Interviewer: The target is a RimJ/RimL family protein N-acetyltransferase from Nocardioides.

Target sequence: MSRLPALISTDRLRLVPVTMADAADMLAGRHQDRWHPDYPRPDDLDAATMVREDDTWGPRHIVLGRLAVGGIGCFGPPDDGETQVGYGLVEAARGSGVATEALRALTAETDRLGVRLRASVEPGNRASVRVLAKCGFTELRGSDEDGNLVMARPLPVHPAP

Starting minibinder: MFEKLSKKHQKIVLSAAKSYKTMKGKISKEDFLEVSAEFFLENEKAAKLAIKVLEEFIKELEK

Here is the predicted structure of the unmutated complex.
Amino acid sequence: MSRLPALISTDRLRLVPVTMADAADMLAGRHQDRWHPDYPRPDDLDAATMVREDDTWGPRHIVLGRLAVGGIGCFGPPDDGETQVGYGLVEAARGSGVATEALRALTAETDRLGVRLRASVEPGNRASVRVLAKCGFTELRGSDEDGNLVMARPLPVHPAP
Amino acid sequence: MFEKLSKKHQKIVLSAAKSYKTMKGKISKEDFLEVSAEFFLENEKAAKLAIKVLEEFIKELEK
């Protein structure tokens, strides 16, 4: 069975699984000192409802330095070789390439496992469209039921080093 | 014009045009072209050509 690594790291970031204990704190409104004051965001609370024991595909804290400043993860393990990814940052962490860096790190791992990713994004959210495009989500699949653009990332012909 | 695009850009333009069929009425043509431009960032000249080709394809779909 395909599993993502327990920890995914970049030059600045650690993508650390949201634990069952973290999810309980998030949903109960109990804030941890390791979280930016504006994290979790409402979307991160929605992601917390999907946390399962021993699930490497679920949400991860995006840790910049000492603080979690956002979330990134898949809506579940791959189905037919593909899963959906979501991410977001607290406002204070935007504009410095953090989302792109986090998503590139995740896509490198999913590429190694042969798993395709898709994302749904409001077309007017130009910052998110740009991040997805930079990360290779270049297969446009039209709109979902909510009118969001579905962007998919094909597997590379040659895996990244 | 389409044949002057790289193979990579040809694929992106075709997927974008196909996607527009389901996006029509949910997004303006202008906004869709602006969103699509994000896929061609590596070369401004090639991006202009790709967007022009995509715009032509979209015009045909609106007939």

Designer: Every structure and binding outcome here is a computational prediction, not an assay result.

Interviewer: What is your verdict on binder mutations S to D at position 15 and M to R at 23?

Designer: Unfavourable; predicted binding goes down. Neither design docks convincingly, so contacts cannot explain these helix 1 changes. The start remains the baseline.

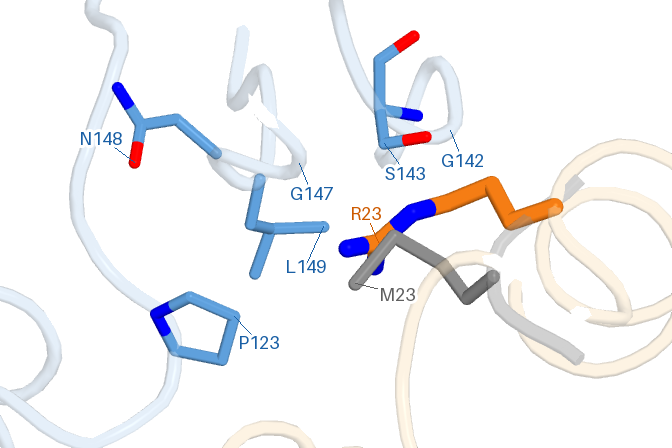
M to R at 23 (old gray, new orange), with target G142, S143 and L149 (blue). Here and below, any dashes link polar atoms that lie close in one sampled model; the discussion ignores those that don't recur across predictions.

Interviewer: How would T to I at 22, F to L at 39 and E to G at 42 change engagement?

Designer: They greatly strengthen predicted engagement, making this candidate the baseline. A credible interface appears: I22 in helix 1 meets target G142, and L39 in helix 2 meets target L140. Loop residue G42 makes no lasting contact. No mutation can be credited alone.

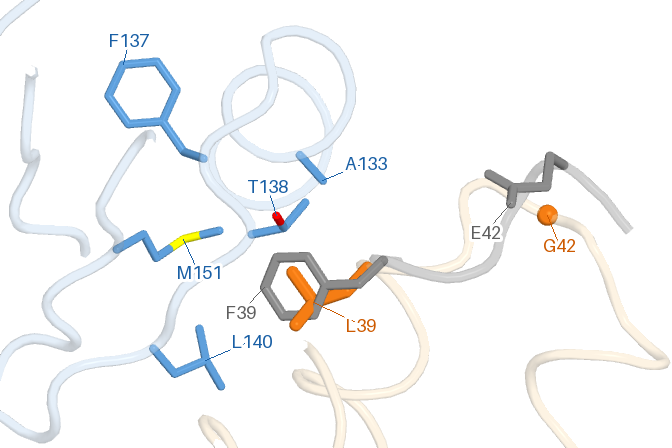
F to L at 39 and E to G at 42, with target T138 and L140.

Interviewer: Predict the consequence of V to Y at 35 and L to A at 41.

Designer: Probably much weaker engagement. In helix 2, Y35 keeps valine's contacts with target P123 and R126 and adds backbone hydrogen bonds. But A41, in a loop, loses target A133 and K134, presumably being too short.

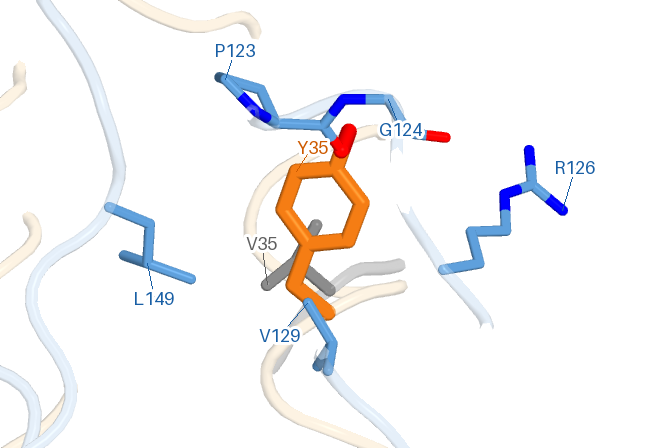
V to Y at 35, with target P123, G124 and R126.

Interviewer: True or false: S to H at 15, V to D at 35 and E to L at 38 would impair recognition?

Designer: True; modelled recognition suffers greatly. The binder relocates, with D35 pairing with target R66. Charging a nonpolar contact and removing E38's salt bridge to target R130 may disfavour the original site.

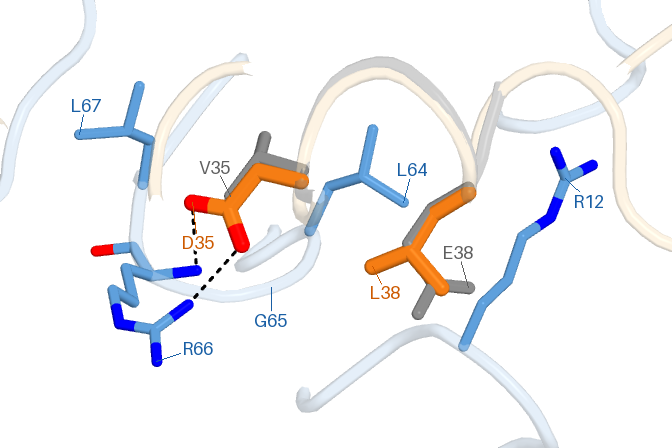
V to D at 35 and E to L at 38, with target R12, L64 and R66, the old binder overlaid on the new pose.

Interviewer: Your verdict on I to D at 22 and V to I at 35?

Designer: Favourable; predicted binding rises, and this becomes the baseline. D22 still touches target G142 and adds hydrogen bonds to target S143, which isoleucine's side chain cannot make. I35 keeps target P123 and R126, while binder S19 gains bonds to the target backbone. Either mutation could be responsible.

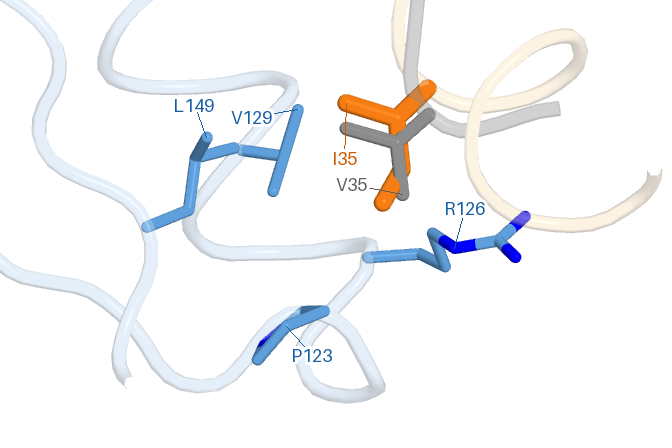
V to I at 35, with target P123 and R126.

Interviewer: How would I to G at 12, S to Y at 19 and D to H at 22 affect engagement?

Designer: They sharply weaken predicted engagement, leaving no reliable placement. I12 rests on target T138 in the baseline, while S19 and D22 hydrogen-bond along that strand. Glycine may loosen helix 1, and the rings may not fit.

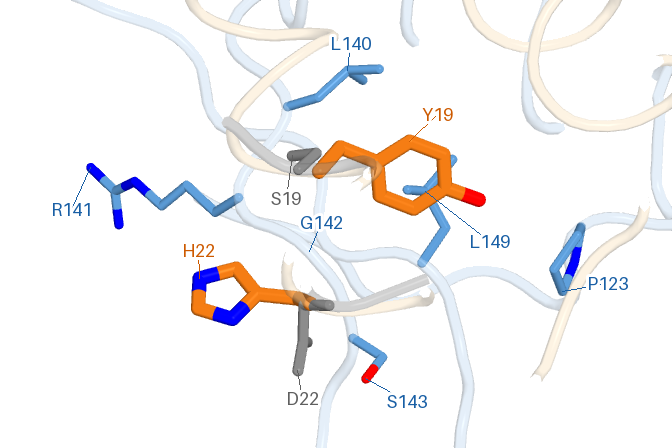
S to Y at 19 and D to H at 22, overlaid on the earlier pose, with target L140 through S143.

Interviewer: What follows from I to R at 12, D to N at 22 and I to E at 27?

Designer: Probably much weaker engagement. R12 and loop residue E27 retain target T138 and P123 respectively, but bring charge to packing sites. N22 only grazes target S143, losing aspartate's hydrogen bonds, and binder S19 loses bonds too.

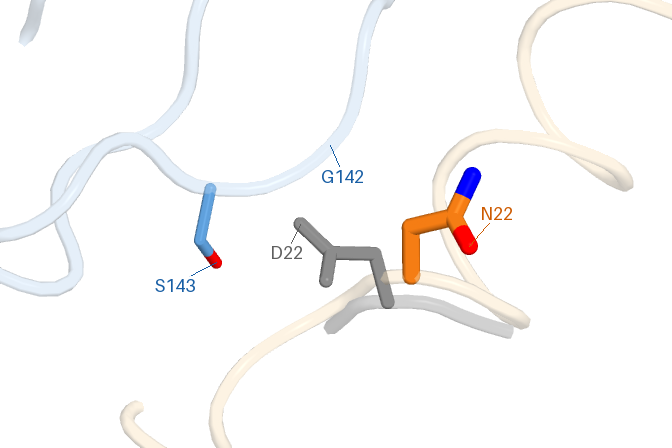
D to N at 22, with target G142 and S143.

Interviewer: Would S to L at 15, S to M at 19 and M to Y at 23 impair recognition?

Designer: Yes, severely, by prediction; docking becomes uncertain. Both serines hydrogen-bond to the target backbone, which their replacements' side chains cannot readily do. Tyrosine may also crowd M23's place against target G142, S143 and L149.

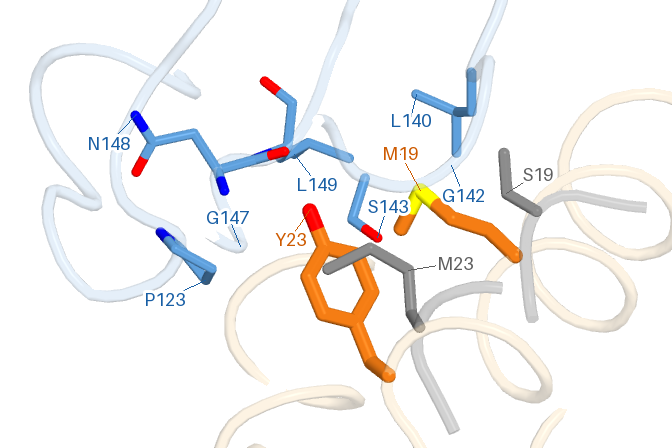
M to Y at 23 and S to M at 19, with target L140, G142 and L149.

Interviewer: Your verdict on E to D at 34 and E to K at 38?

Designer: Very unfavourable; computed binding falls steeply. D34 preserves the salt bridge to target R126. K38 loses the bridge to target R130 and sits near target R126, suggesting repulsion between positive charges.

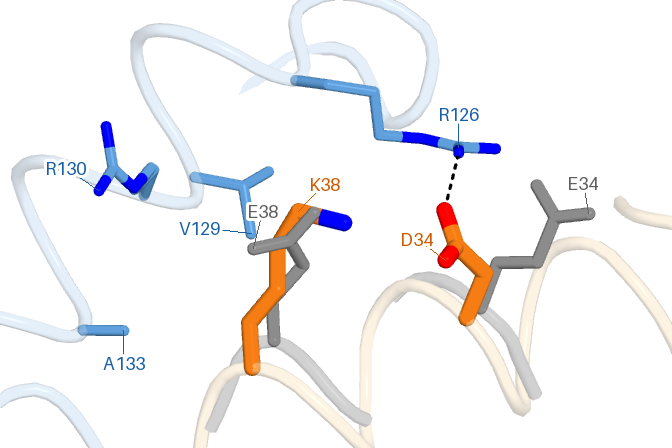
E to K at 38 and E to D at 34, with target R126 and R130.

Interviewer: How would S to M at 19 and E to W at 38 change engagement?

Designer: They greatly weaken modelled engagement. M19 lies against the target strand without serine's hydrogen bonds, and W38 touches target R130 without a salt bridge. Binder D22 also loses target S143. Packing seems a poor substitute for these polar links.

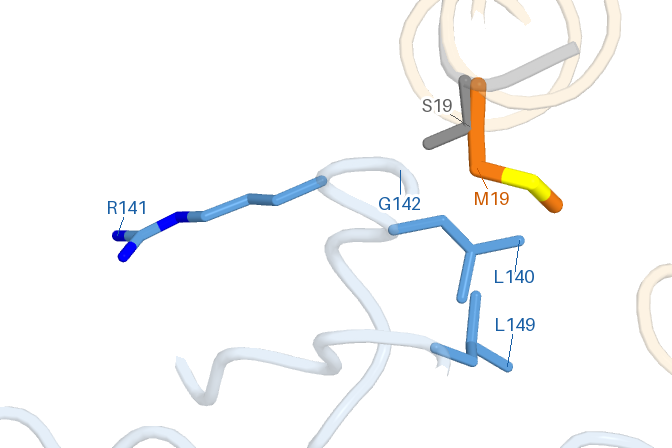
S to M at 19, with target L140, G142 and L149.

Interviewer: Predict the effect of E to G at 34 and L to F at 39.

Designer: Probably far weaker engagement. G34 trades the salt bridge to target R126 for a backbone hydrogen bond and may destabilise helix 2. F39 reaches beyond target L140 to A133, T138 and M151, but binder L41 loses target A133, perhaps through crowding.

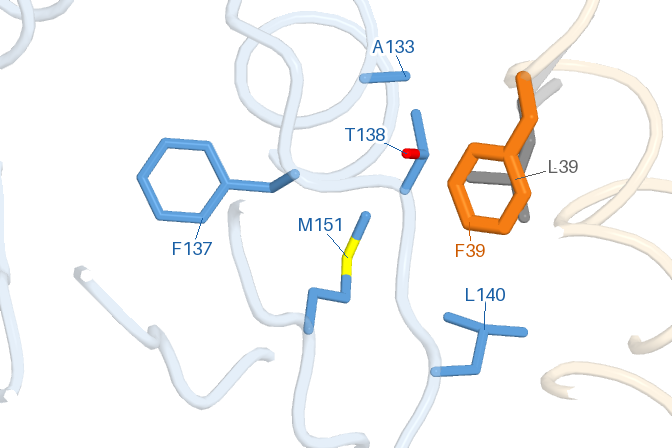
L to F at 39, with target A133, T138, L140 and M151.

Interviewer: True or false: I to R at 12, A to H at 16 and K to N at 26 would impair recognition?

Designer: True; predicted recognition drops sharply. R12 keeps target T138, loop residue N26 keeps target S143, and H16 presses on target L140, which alanine only brushes. However, binder S15, S19 and D22 lose contacts, so helix 1 may shift.

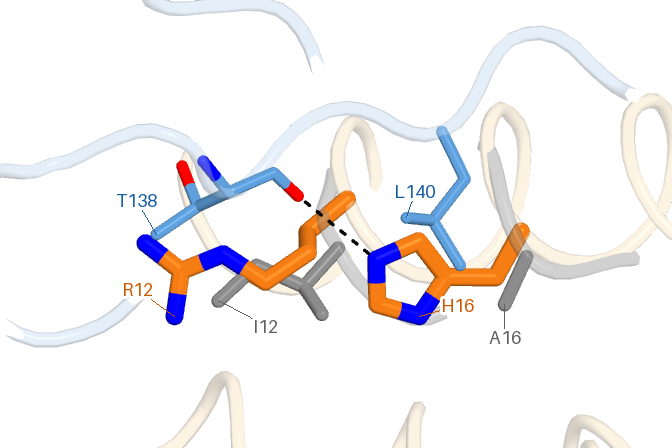
A to H at 16 and I to R at 12, with target T138 and L140.

Interviewer: Your verdict on D to E at 31 and F to M at 32?

Designer: Unfavourable; expected binding goes down. In helix 2, M32 still meets target L140, but E31 loses aspartate's salt bridge to target R126. The charge is unchanged, so length may matter.

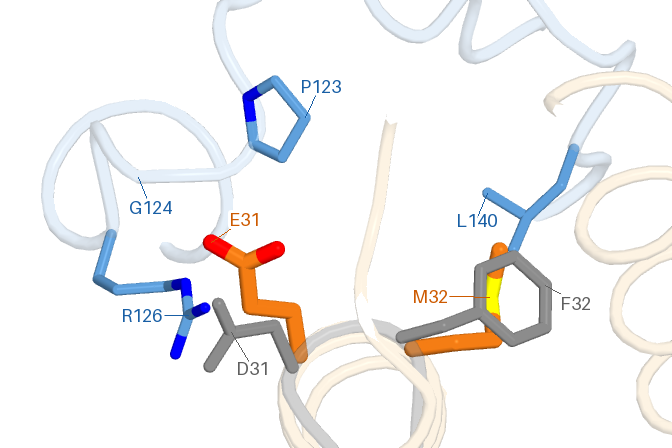
D to E at 31 and F to M at 32, with target R126 and L140.

Interviewer: How would S to D at 19, K to Y at 26 and F to H at 32 alter engagement?

Designer: They greatly weaken predicted engagement, and the candidate finds no dependable position. Unlike serine, aspartate normally cannot donate a side-chain hydrogen bond to the target backbone. K26's bond to target S143 and F32's nonpolar contact with target L140 may also be missed.

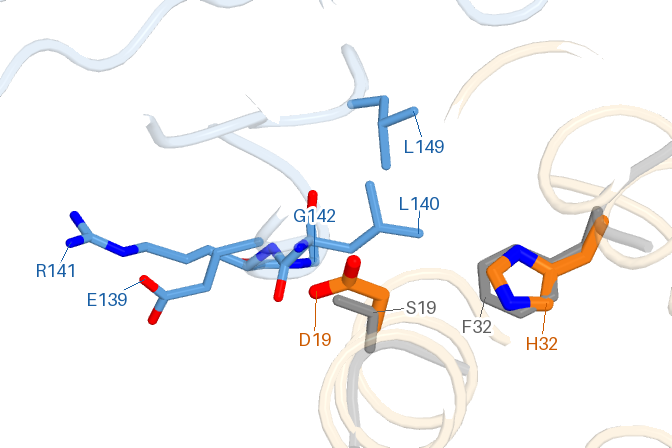
S to D at 19 and F to H at 32, overlaid on the earlier pose, with target L140 through G142.

Interviewer: What do you expect from S to D at 15, E to Q at 34 and L to H at 39?

Designer: Probably much weaker engagement, with no convincing docking. The candidate replaces the serine bonded to target L140, neutralises a partner of target R126 and makes a nonpolar contact polar. Any of these could contribute.

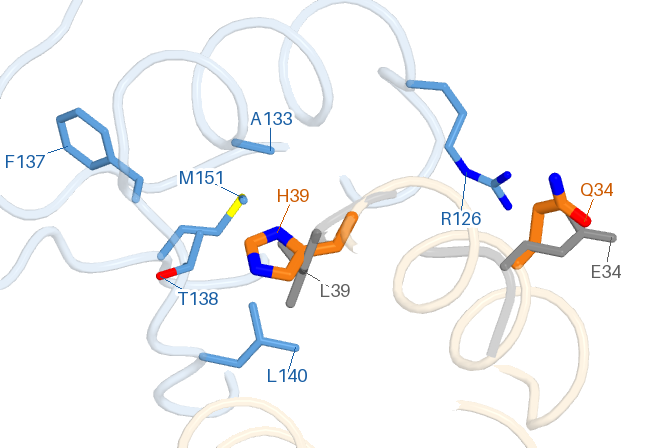
L to H at 39 and E to Q at 34, overlaid on the earlier pose, with target R126 and L140.

Interviewer: Would F to Y at 32 and L to V at 41 impair recognition?

Designer: No; predicted recognition improves, giving a new baseline. Y32 keeps target L140, and V41 keeps target A133 and K134. Binder S19 exchanges some hydrogen bonds for packing against target R141. These contacts don't clearly explain the gain.

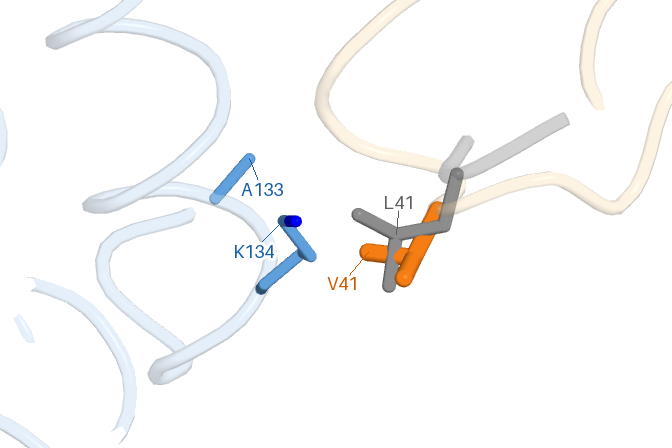
L to V at 41, with target A133 and K134.

Interviewer: Which candidate is best overall?

Designer: That last one, predicted to bind far better than the start. It carries D22, Y32, I35, L39, V41 and G42.

Its sequence: MFEKLSKKHQKIVLSAAKSYKDMKGKISKEDYLEISAELFVGNEKAAKLAIKVLEEFIKELEK

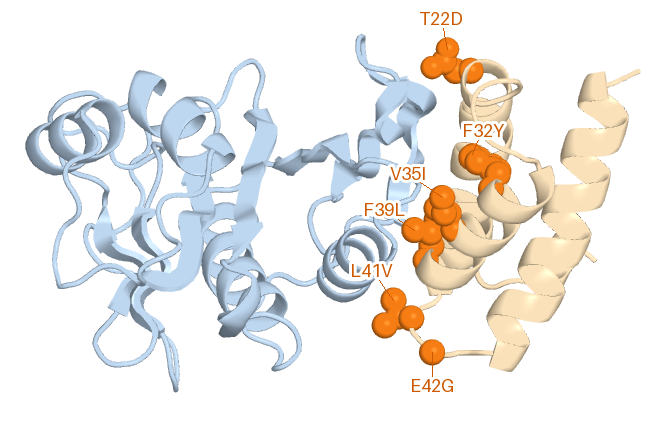
The final complex, target pale blue and binder pale orange, with mutated side chains as orange spheres.

Interviewer: What does this target want from a binder?

Designer: Mutations come in groups, so individual preferences are inferences. Along the target strand from T138 to S143, the predictions favour small hydrogen-bonding binder residues, S15, S19 and D22, supported by I12, M23 and K26. They favour acidic D31, E34 and E38 opposite target R126 and R130. Packing appears best with an aromatic at 32 and moderately sized aliphatic side chains at 27, 35, 39 and 41. They discourage bulk at 15 or 19, charge at packing positions, glycine within the helices, and losing the acids that face the target's arginines.